# Designing a minibinder against a Chitinophagaceae cysteine hydrolase

How does a small helical protein grip a surface that is partly oily and partly polar? On our target, a cysteine hydrolase family protein from Chitinophagaceae, aromatic and aliphatic side chains lie among asparagines, histidines and charged groups. A binder must cover the former without stranding the latter away from water.

Target sequence: MDNECIVIIDPQKDFTSIHGSYARRHEGISQILDAKANINKLLTQIDKNRFVIVSSNYSINQFAGGLSICIPGTEGHEIDINANTSFTYVSKKEHSCFSSFEFLHYLNTNHIHKLVLCGFLAEYCVMGTATDALRNGYTVSLLEDCIGTGDDVQERKNKSLSELKKLGAAVVSHEDYLNYLYTNPSLHR

Starting binder, 63 residues: MTIRENHLEDLAEFFDEVPDRYRAIRRSGLSEEEKARKEAELFEEIDAAIVLLRSLARQMAAE

Co-folded model of the target and the binder:
Amino acid sequence: MDNECIVIIDPQKDFTSIHGSYARRHEGISQILDAKANINKLLTQIDKNRFVIVSSNYSINQFAGGLSICIPGTEGHEIDINANTSFTYVSKKEHSCFSSFEFLHYLNTNHIHKLVLCGFLAEYCVMGTATDALRNGYTVSLLEDCIGTGDDVQERKNKSLSELKKLGAAVVSHEDYLNYLYTNPSLHR
Amino acid sequence: MTIRENHLEDLAEFFDEVPDRYRAIRRSGLSEEEKARKEAELFEEIDAAIVLLRSLARQMAAE
Repeated sequence: MDNECIVIIDPQKDFTSIHGSYARRHEGISQILDAKANINKLLTQIDKNRFVIVSSNYSINQFAGGLSICIPGTEGHEIDINANTSFTYVSKKEHSCFSSFEFLHYLNTNHIHKLVLCGFLAEYCVMGTATDALRNGYTVSLLEDCIGTGDDVQERKNKSLSELKKLGAAVVSHEDYLNYLYTNPSLHR
Repeated sequence: MTIRENHLEDLAEFFDEVPDRYRAIRRSGLSEEEKARKEAELFEEIDAAIVLLRSLARQMAAE
């Protein structure tokens, strides 16, 4: 039996709040806000043990262009979805979740072979994670309406999802995924 | 390569890099505070890598 988990990548205020560092550098985050709302819907309808929430712990000078984002100890680092302390949290310091031994340990100990990816940003952390997952032999599904990037760079999201589909990832909506789970109840166990 | 084999390769690559990463921190022009922070981060990565390695080893021994 293939175990799967739903990976929520970087649901942090710097990406998801109009007051965060990402919104200050882009012409709107309405698509990110819609993706966040859909993630929160998943959290109300799927058992909490099916999720792993991945947060980034970035350094001040980590990215070119002087971008400071998701710095531990700042408000922008805080989780910005409706998940309490009973959910599973892991951290990473690079774009791909596969850079985190904590994440790999979670996948290994839970015998995970399928990843369902949500989160931010489509062309960075999500793209890198999905690419690494496929390279490492995982089955990947992308919930396209739970994945976000800036309103002014939606073509980057479209390109990233198209390339991932060519590499073998499935691309579906959160509603299609929920219907799949409800018609396959053994996957809830 | 299997998923487990890929994780073992990632661990091997990481441990091969550790001495050079530590030396780079020590040889940098960073403040002592920044060096201490980077060293702590490296040791946190080492600890997490060891946890994964032990978990993989236990699973293999049980097979």

All structures and binding outcomes here come from computation, and none has been tested at the bench. Each variant is made from, and compared with, the best binder so far, called the working design.

## 1. Glu44Trp

Binder Glu44, in helix 2, only grazes target Lys93. With tryptophan there, the variant is expected to be a much weaker binder and is set aside. The model cannot place it reliably on the target. A bulky ring may suit this spot near a lysine less well than a carboxylate does.

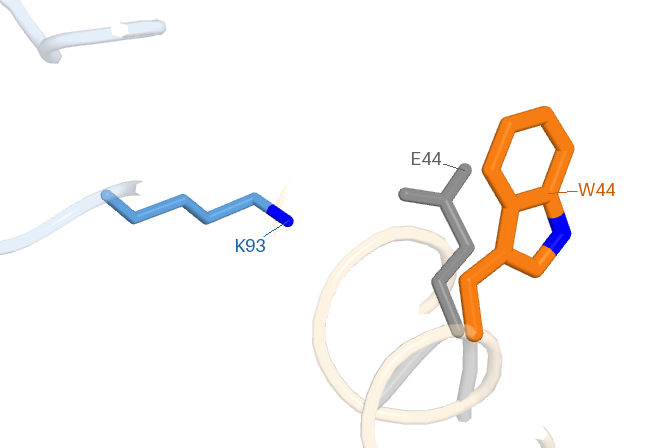
Glu44Trp near target Lys93, with the old side chain gray, the new one orange and target residues blue. In every panel, a dashed line is a polar contact in that particular model; the discussion ignores those that don't recur across predictions.

## 2. His7Tyr and Glu44Leu

Binder His7, in helix 1, rests against target Leu104 and hydrogen-bonds to Tyr138, while Glu44 brushes target Lys93. This pair of replacements underperforms badly in silico and is dropped. No dependable pose emerges, and either change could be responsible, although both hydrophobic substitutes for Glu44 belong to poor variants.

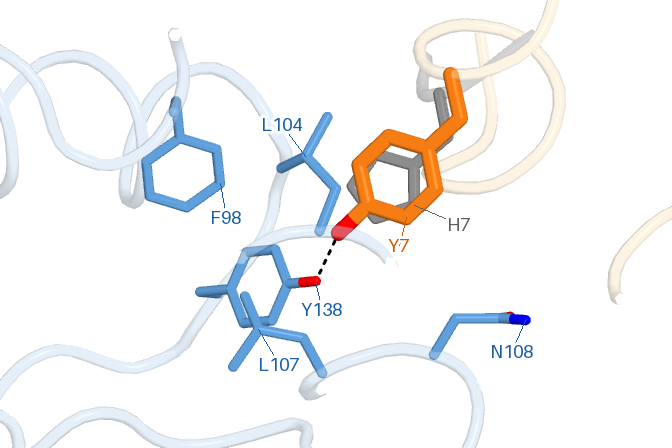
His7Tyr among target Phe98, Leu104, Leu107, Asn108 and Tyr138.

## 3. Ser55Ala

In helix 2, binder Ser55 hydrogen-bonds to target Asn108. By the model, the alanine variant is far less likely to bind, so serine stays. The complex becomes uncertain. Since alanine is serine without its hydroxyl, the lost hydrogen bond is the natural suspect.

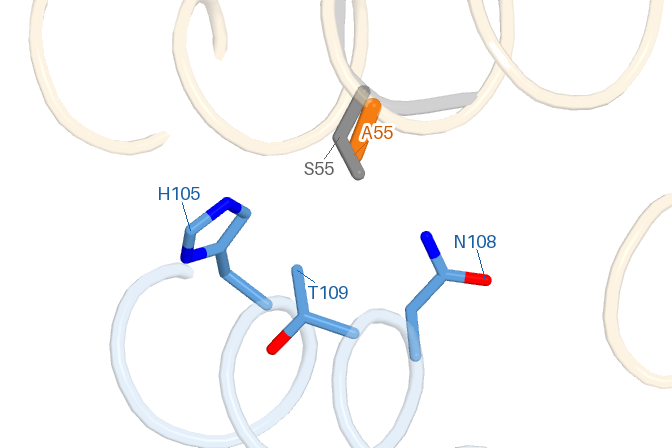
Ser55Ala, laid onto the working design's pose, beside target His105, Asn108 and Thr109.

## 4. Leu56Ile

The neighbouring binder residue, Leu56, lies against target Asn108. The isoleucine variant outperforms in silico and becomes the working design. Ile56 makes only glancing contact with Asn108, so the contacts do not explain the gain.

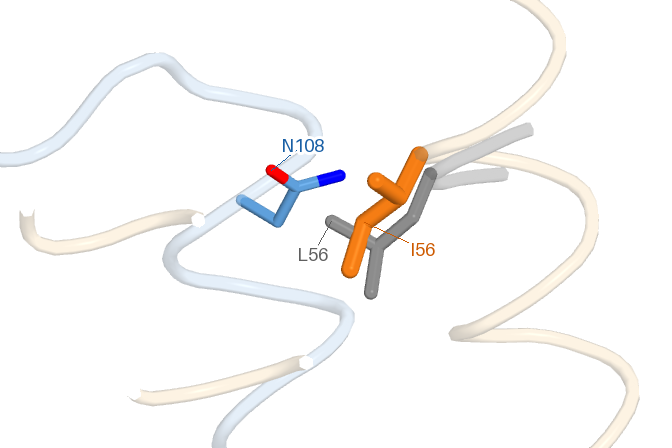
Leu56Ile next to target Asn108.

## 5. His7Leu

Binder His7 now contacts target Leu104 and Tyr138, still hydrogen-bonding to the latter. Leucine is expected to make a far weaker binder, and histidine is retained. The model finds no trustworthy placement. Leucine offers nonpolar surface but no hydrogen bond, which suggests that this site needs the imidazole's combination of shape and polarity.

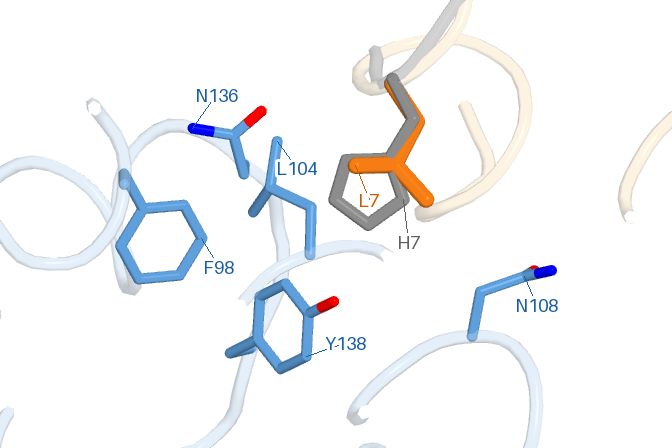
His7Leu, laid onto the working design's pose, among target Phe98, Leu104, Asn108, Asn136 and Tyr138.

## 6. Asn6Phe and Asp10Lys

In helix 1, binder Asn6 touches target Asn136 and hydrogen-bonds to its backbone, while Asp10 skims target Phe101, Leu104 and Asn136. Together the replacements give a design that is more likely to bind, by the model, and both are carried forward.

Phe6 gives up the hydrogen bond but nestles against target Phe98, Asn136 and Tyr138, and Lys10 leans on Leu104. Binder His7 trades its packing against Tyr138 for contact with Asn108, keeping its hydrogen bond, and binder Glu45 gains a salt bridge to target Lys93. Aromatic packing and lysine's long hydrocarbon stem may both help, but their contributions cannot be separated.

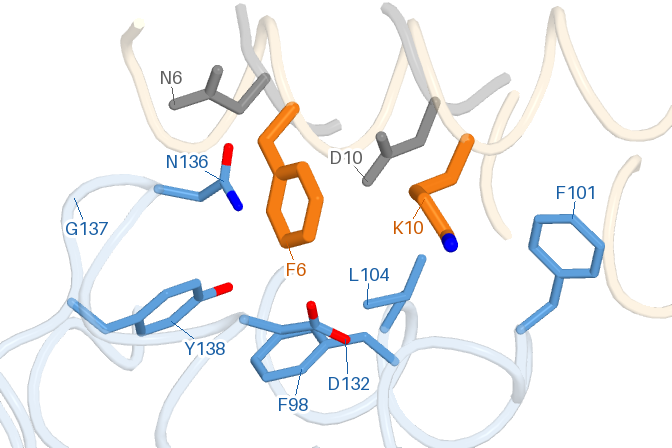
Asn6Phe and Asp10Lys facing target Phe98, Phe101, Leu104, Asn136 and Tyr138.

## 7. Val51Ala

Binder Val51, in helix 2, sits against target His105. Alanine performs about equally in silico, so the working design keeps valine. Ala51 still reaches His105, and binder Ala48 settles against target Phe101. A methyl group seems sufficient here.

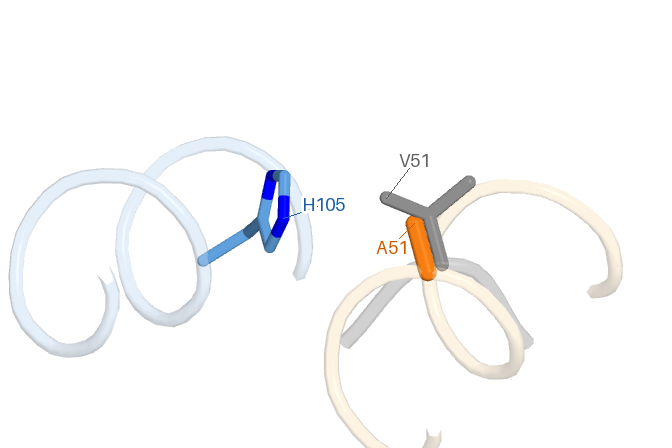
Val51Ala beside target His105.

## 8. Ala48His and Val51Ala

Binder Ala48, also in helix 2, has only slight contact with target Phe101, and Val51 meets His105. This variant is about as likely to bind as the working design, by the model, and is not adopted. His48 reaches target Phe101 and Glu102, while Ala51 stays on His105. Since Val51Ala alone is neutral, the histidine apparently adds contact without benefit.

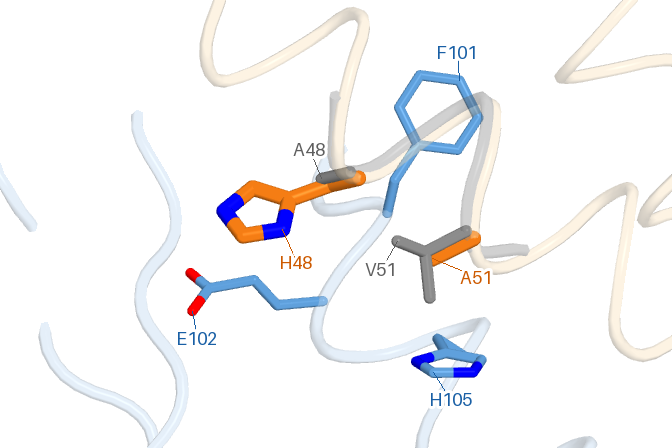
Ala48His and Val51Ala with target Phe101, Glu102 and His105.

## 9. Met1Phe and Ala49Pro

At the binder's N-terminus, Met1 brushes target Asn136 and Gly137; in helix 2, Ala49 abuts target Phe101. The variant is expected to be a weaker binder and goes no further. Yet Phe1 lies more fully against Asn136 and Gly137, Pro49 retains Phe101, and binder Lys10 and Ala48 also engage that ring. Proline lacks the amide hydrogen needed within a helix and may strain it, though Phe1 could share the blame.

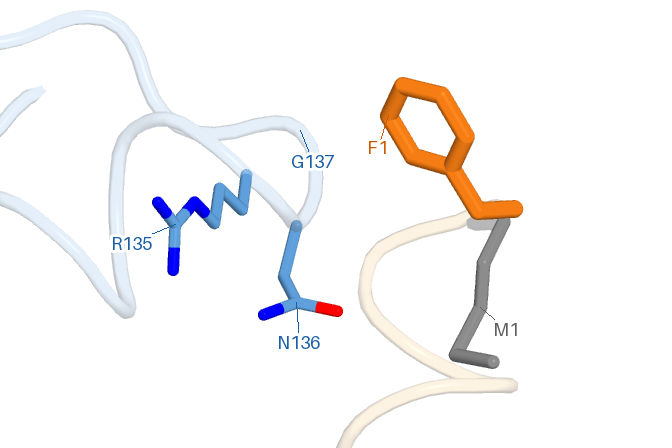
Met1Phe by target Arg135, Asn136 and Gly137.

## 10. Lys10Arg and Ala49Met

Binder Lys10 rests on target Leu104, and Ala49 on Phe101. The variant underperforms by a wide margin in silico, and neither replacement is kept. Its position on the target is unresolved. Both new side chains are larger, so crowding is plausible, but we cannot assign it to either.

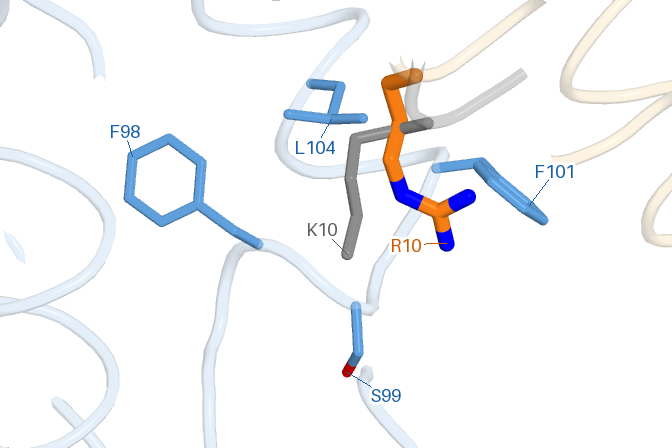
Lys10Arg near target Phe98, Ser99, Phe101 and Leu104.

## 11. Ile3Thr and Lys10Thr

Early in helix 1, binder Ile3 covers target His113, Gly137 and Tyr138, while Lys10 contacts Leu104. By the model, the double threonine variant is less likely to bind, leaving the working design unchanged. Thr3 keeps the same partners and Thr10 touches both Phe101 and Leu104, but binder Glu45 loses its salt bridge to Lys93. That loss, or threonine's smaller nonpolar surface at either position, may account for the decline.

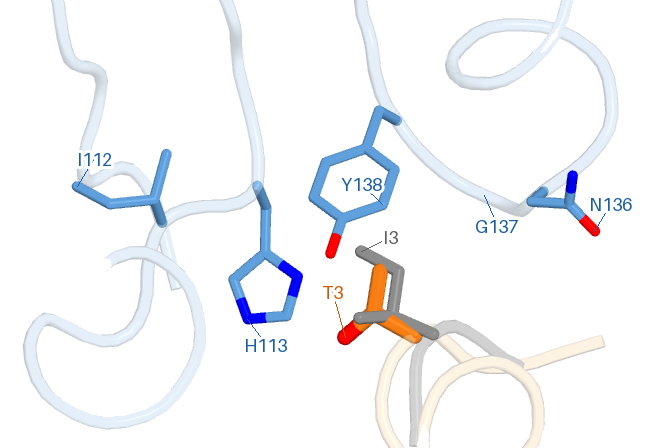
Ile3Thr with target Ile112, His113, Asn136, Gly137 and Tyr138.

## 12. Phe6Leu and Gln59Arg

Binder Phe6 contacts target Phe98, Asn136 and Tyr138. Late in helix 2, Gln59 hydrogen-bonds to the backbone and side chain of target Asn108. A much weaker binder is expected from this pair, and it is discarded.

Arg59 preserves those bonds and also touches and hydrogen-bonds to target His111, whereas Leu6 retains only Asn136. Binder Ile3 loses Gly137, His7 loses Asn108, and the bridge from Glu45 to Lys93 disappears. The missing aromatic packing is a likely cause, although neither replacement is tried alone.

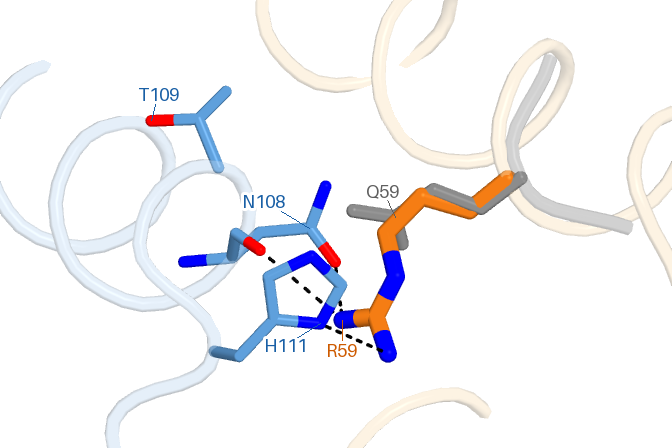
Gln59Arg beside target Asn108, Thr109 and His111.

## 13. Glu41Asp

Binder Glu41, in helix 2, forms a salt bridge with target Lys93. Shortening it to aspartate makes little difference in silico, and glutamate remains. Asp41 scarcely reaches the lysine, suggesting that this particular bridge contributes little.

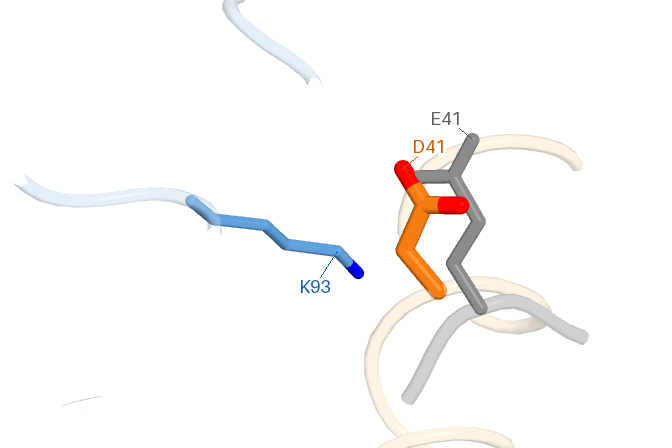
Glu41Asp near target Lys93.

## 14. Arg27Gln

Binder Arg27, in helix 1, has no persistent contact with the target. The glutamine variant is expected to bind about as well and is not taken forward. Gln27 also stays clear of the target, which probably explains the indifference.

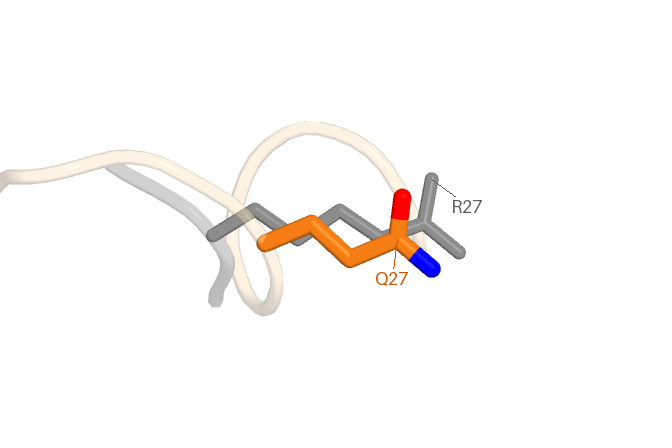
Arg27Gln, with no target residue close enough to be drawn.

## 15. Leu11Ile

In helix 1, binder Leu11 lies against target Phe101. Isoleucine leaves the modelled likelihood of binding essentially unchanged, so leucine stays. Ile11 meets the same ring, which appears to accept either branching pattern.

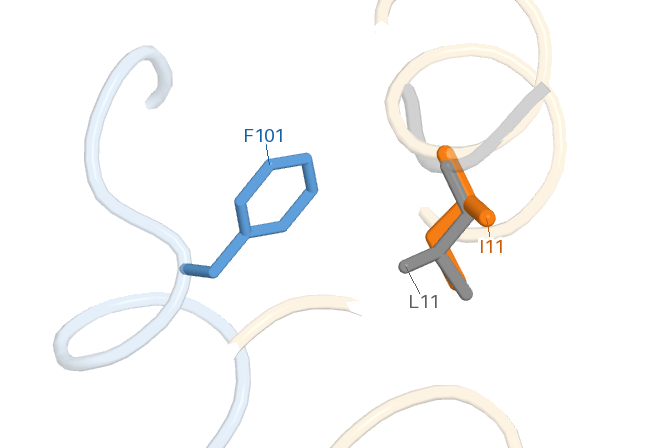
Leu11Ile against target Phe101.

## What the target asks of a binder

The best design overall is variant 6, carrying Asn6Phe, Asp10Lys and Leu56Ile. It far outperforms the starting binder in silico, with a confidently predicted interface.

Final sequence: MTIREFHLEKLAEFFDEVPDRYRAIRRSGLSEEEKARKEAELFEEIDAAIVLLRSIARQMAAE

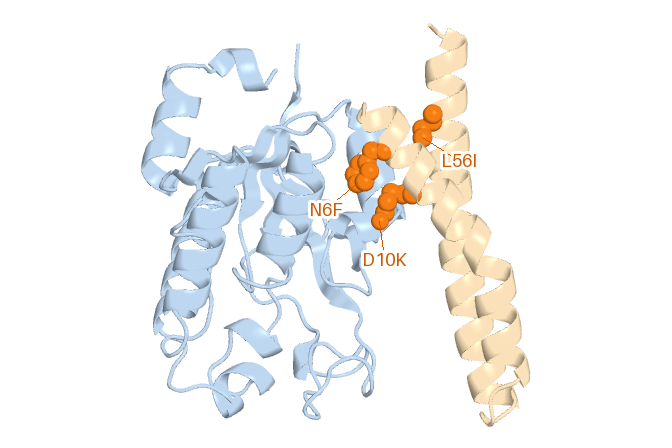
The final complex, with the target pale blue, the binder pale orange and side chains that differ from the start as orange spheres.

The predictions favor nonpolar cover over the target's rings and Leu104. Binder Phe6 meets Phe98 and Tyr138, Ile3 covers His113, Gly137 and Tyr138, and Lys10 lies along Leu104. Binder Leu11, Phe14, Ala49 and Leu52 surround target Phe101, with Leu52 also reaching Leu104, His105 and Asn108. Isoleucine is preferred to leucine at binder position 56, for reasons that remain unclear.

They also favor specific polar partners: binder His7 for target Tyr138, Gln59 for Asn108, and acidic residues near Lys93, where Glu41 and Glu45 form salt bridges. Ser55 is worth preserving, although its initial hydrogen bond is not a steady feature of the final interface.

Binder positions 11, 27, 41, 48 and 51 tolerate the changes tried. The predictions argue against leucine at 7, tryptophan at 44 and alanine at 55. More tentatively, because the evidence comes from paired replacements, they discourage losing the ring at 6 or putting proline or a large side chain at 49.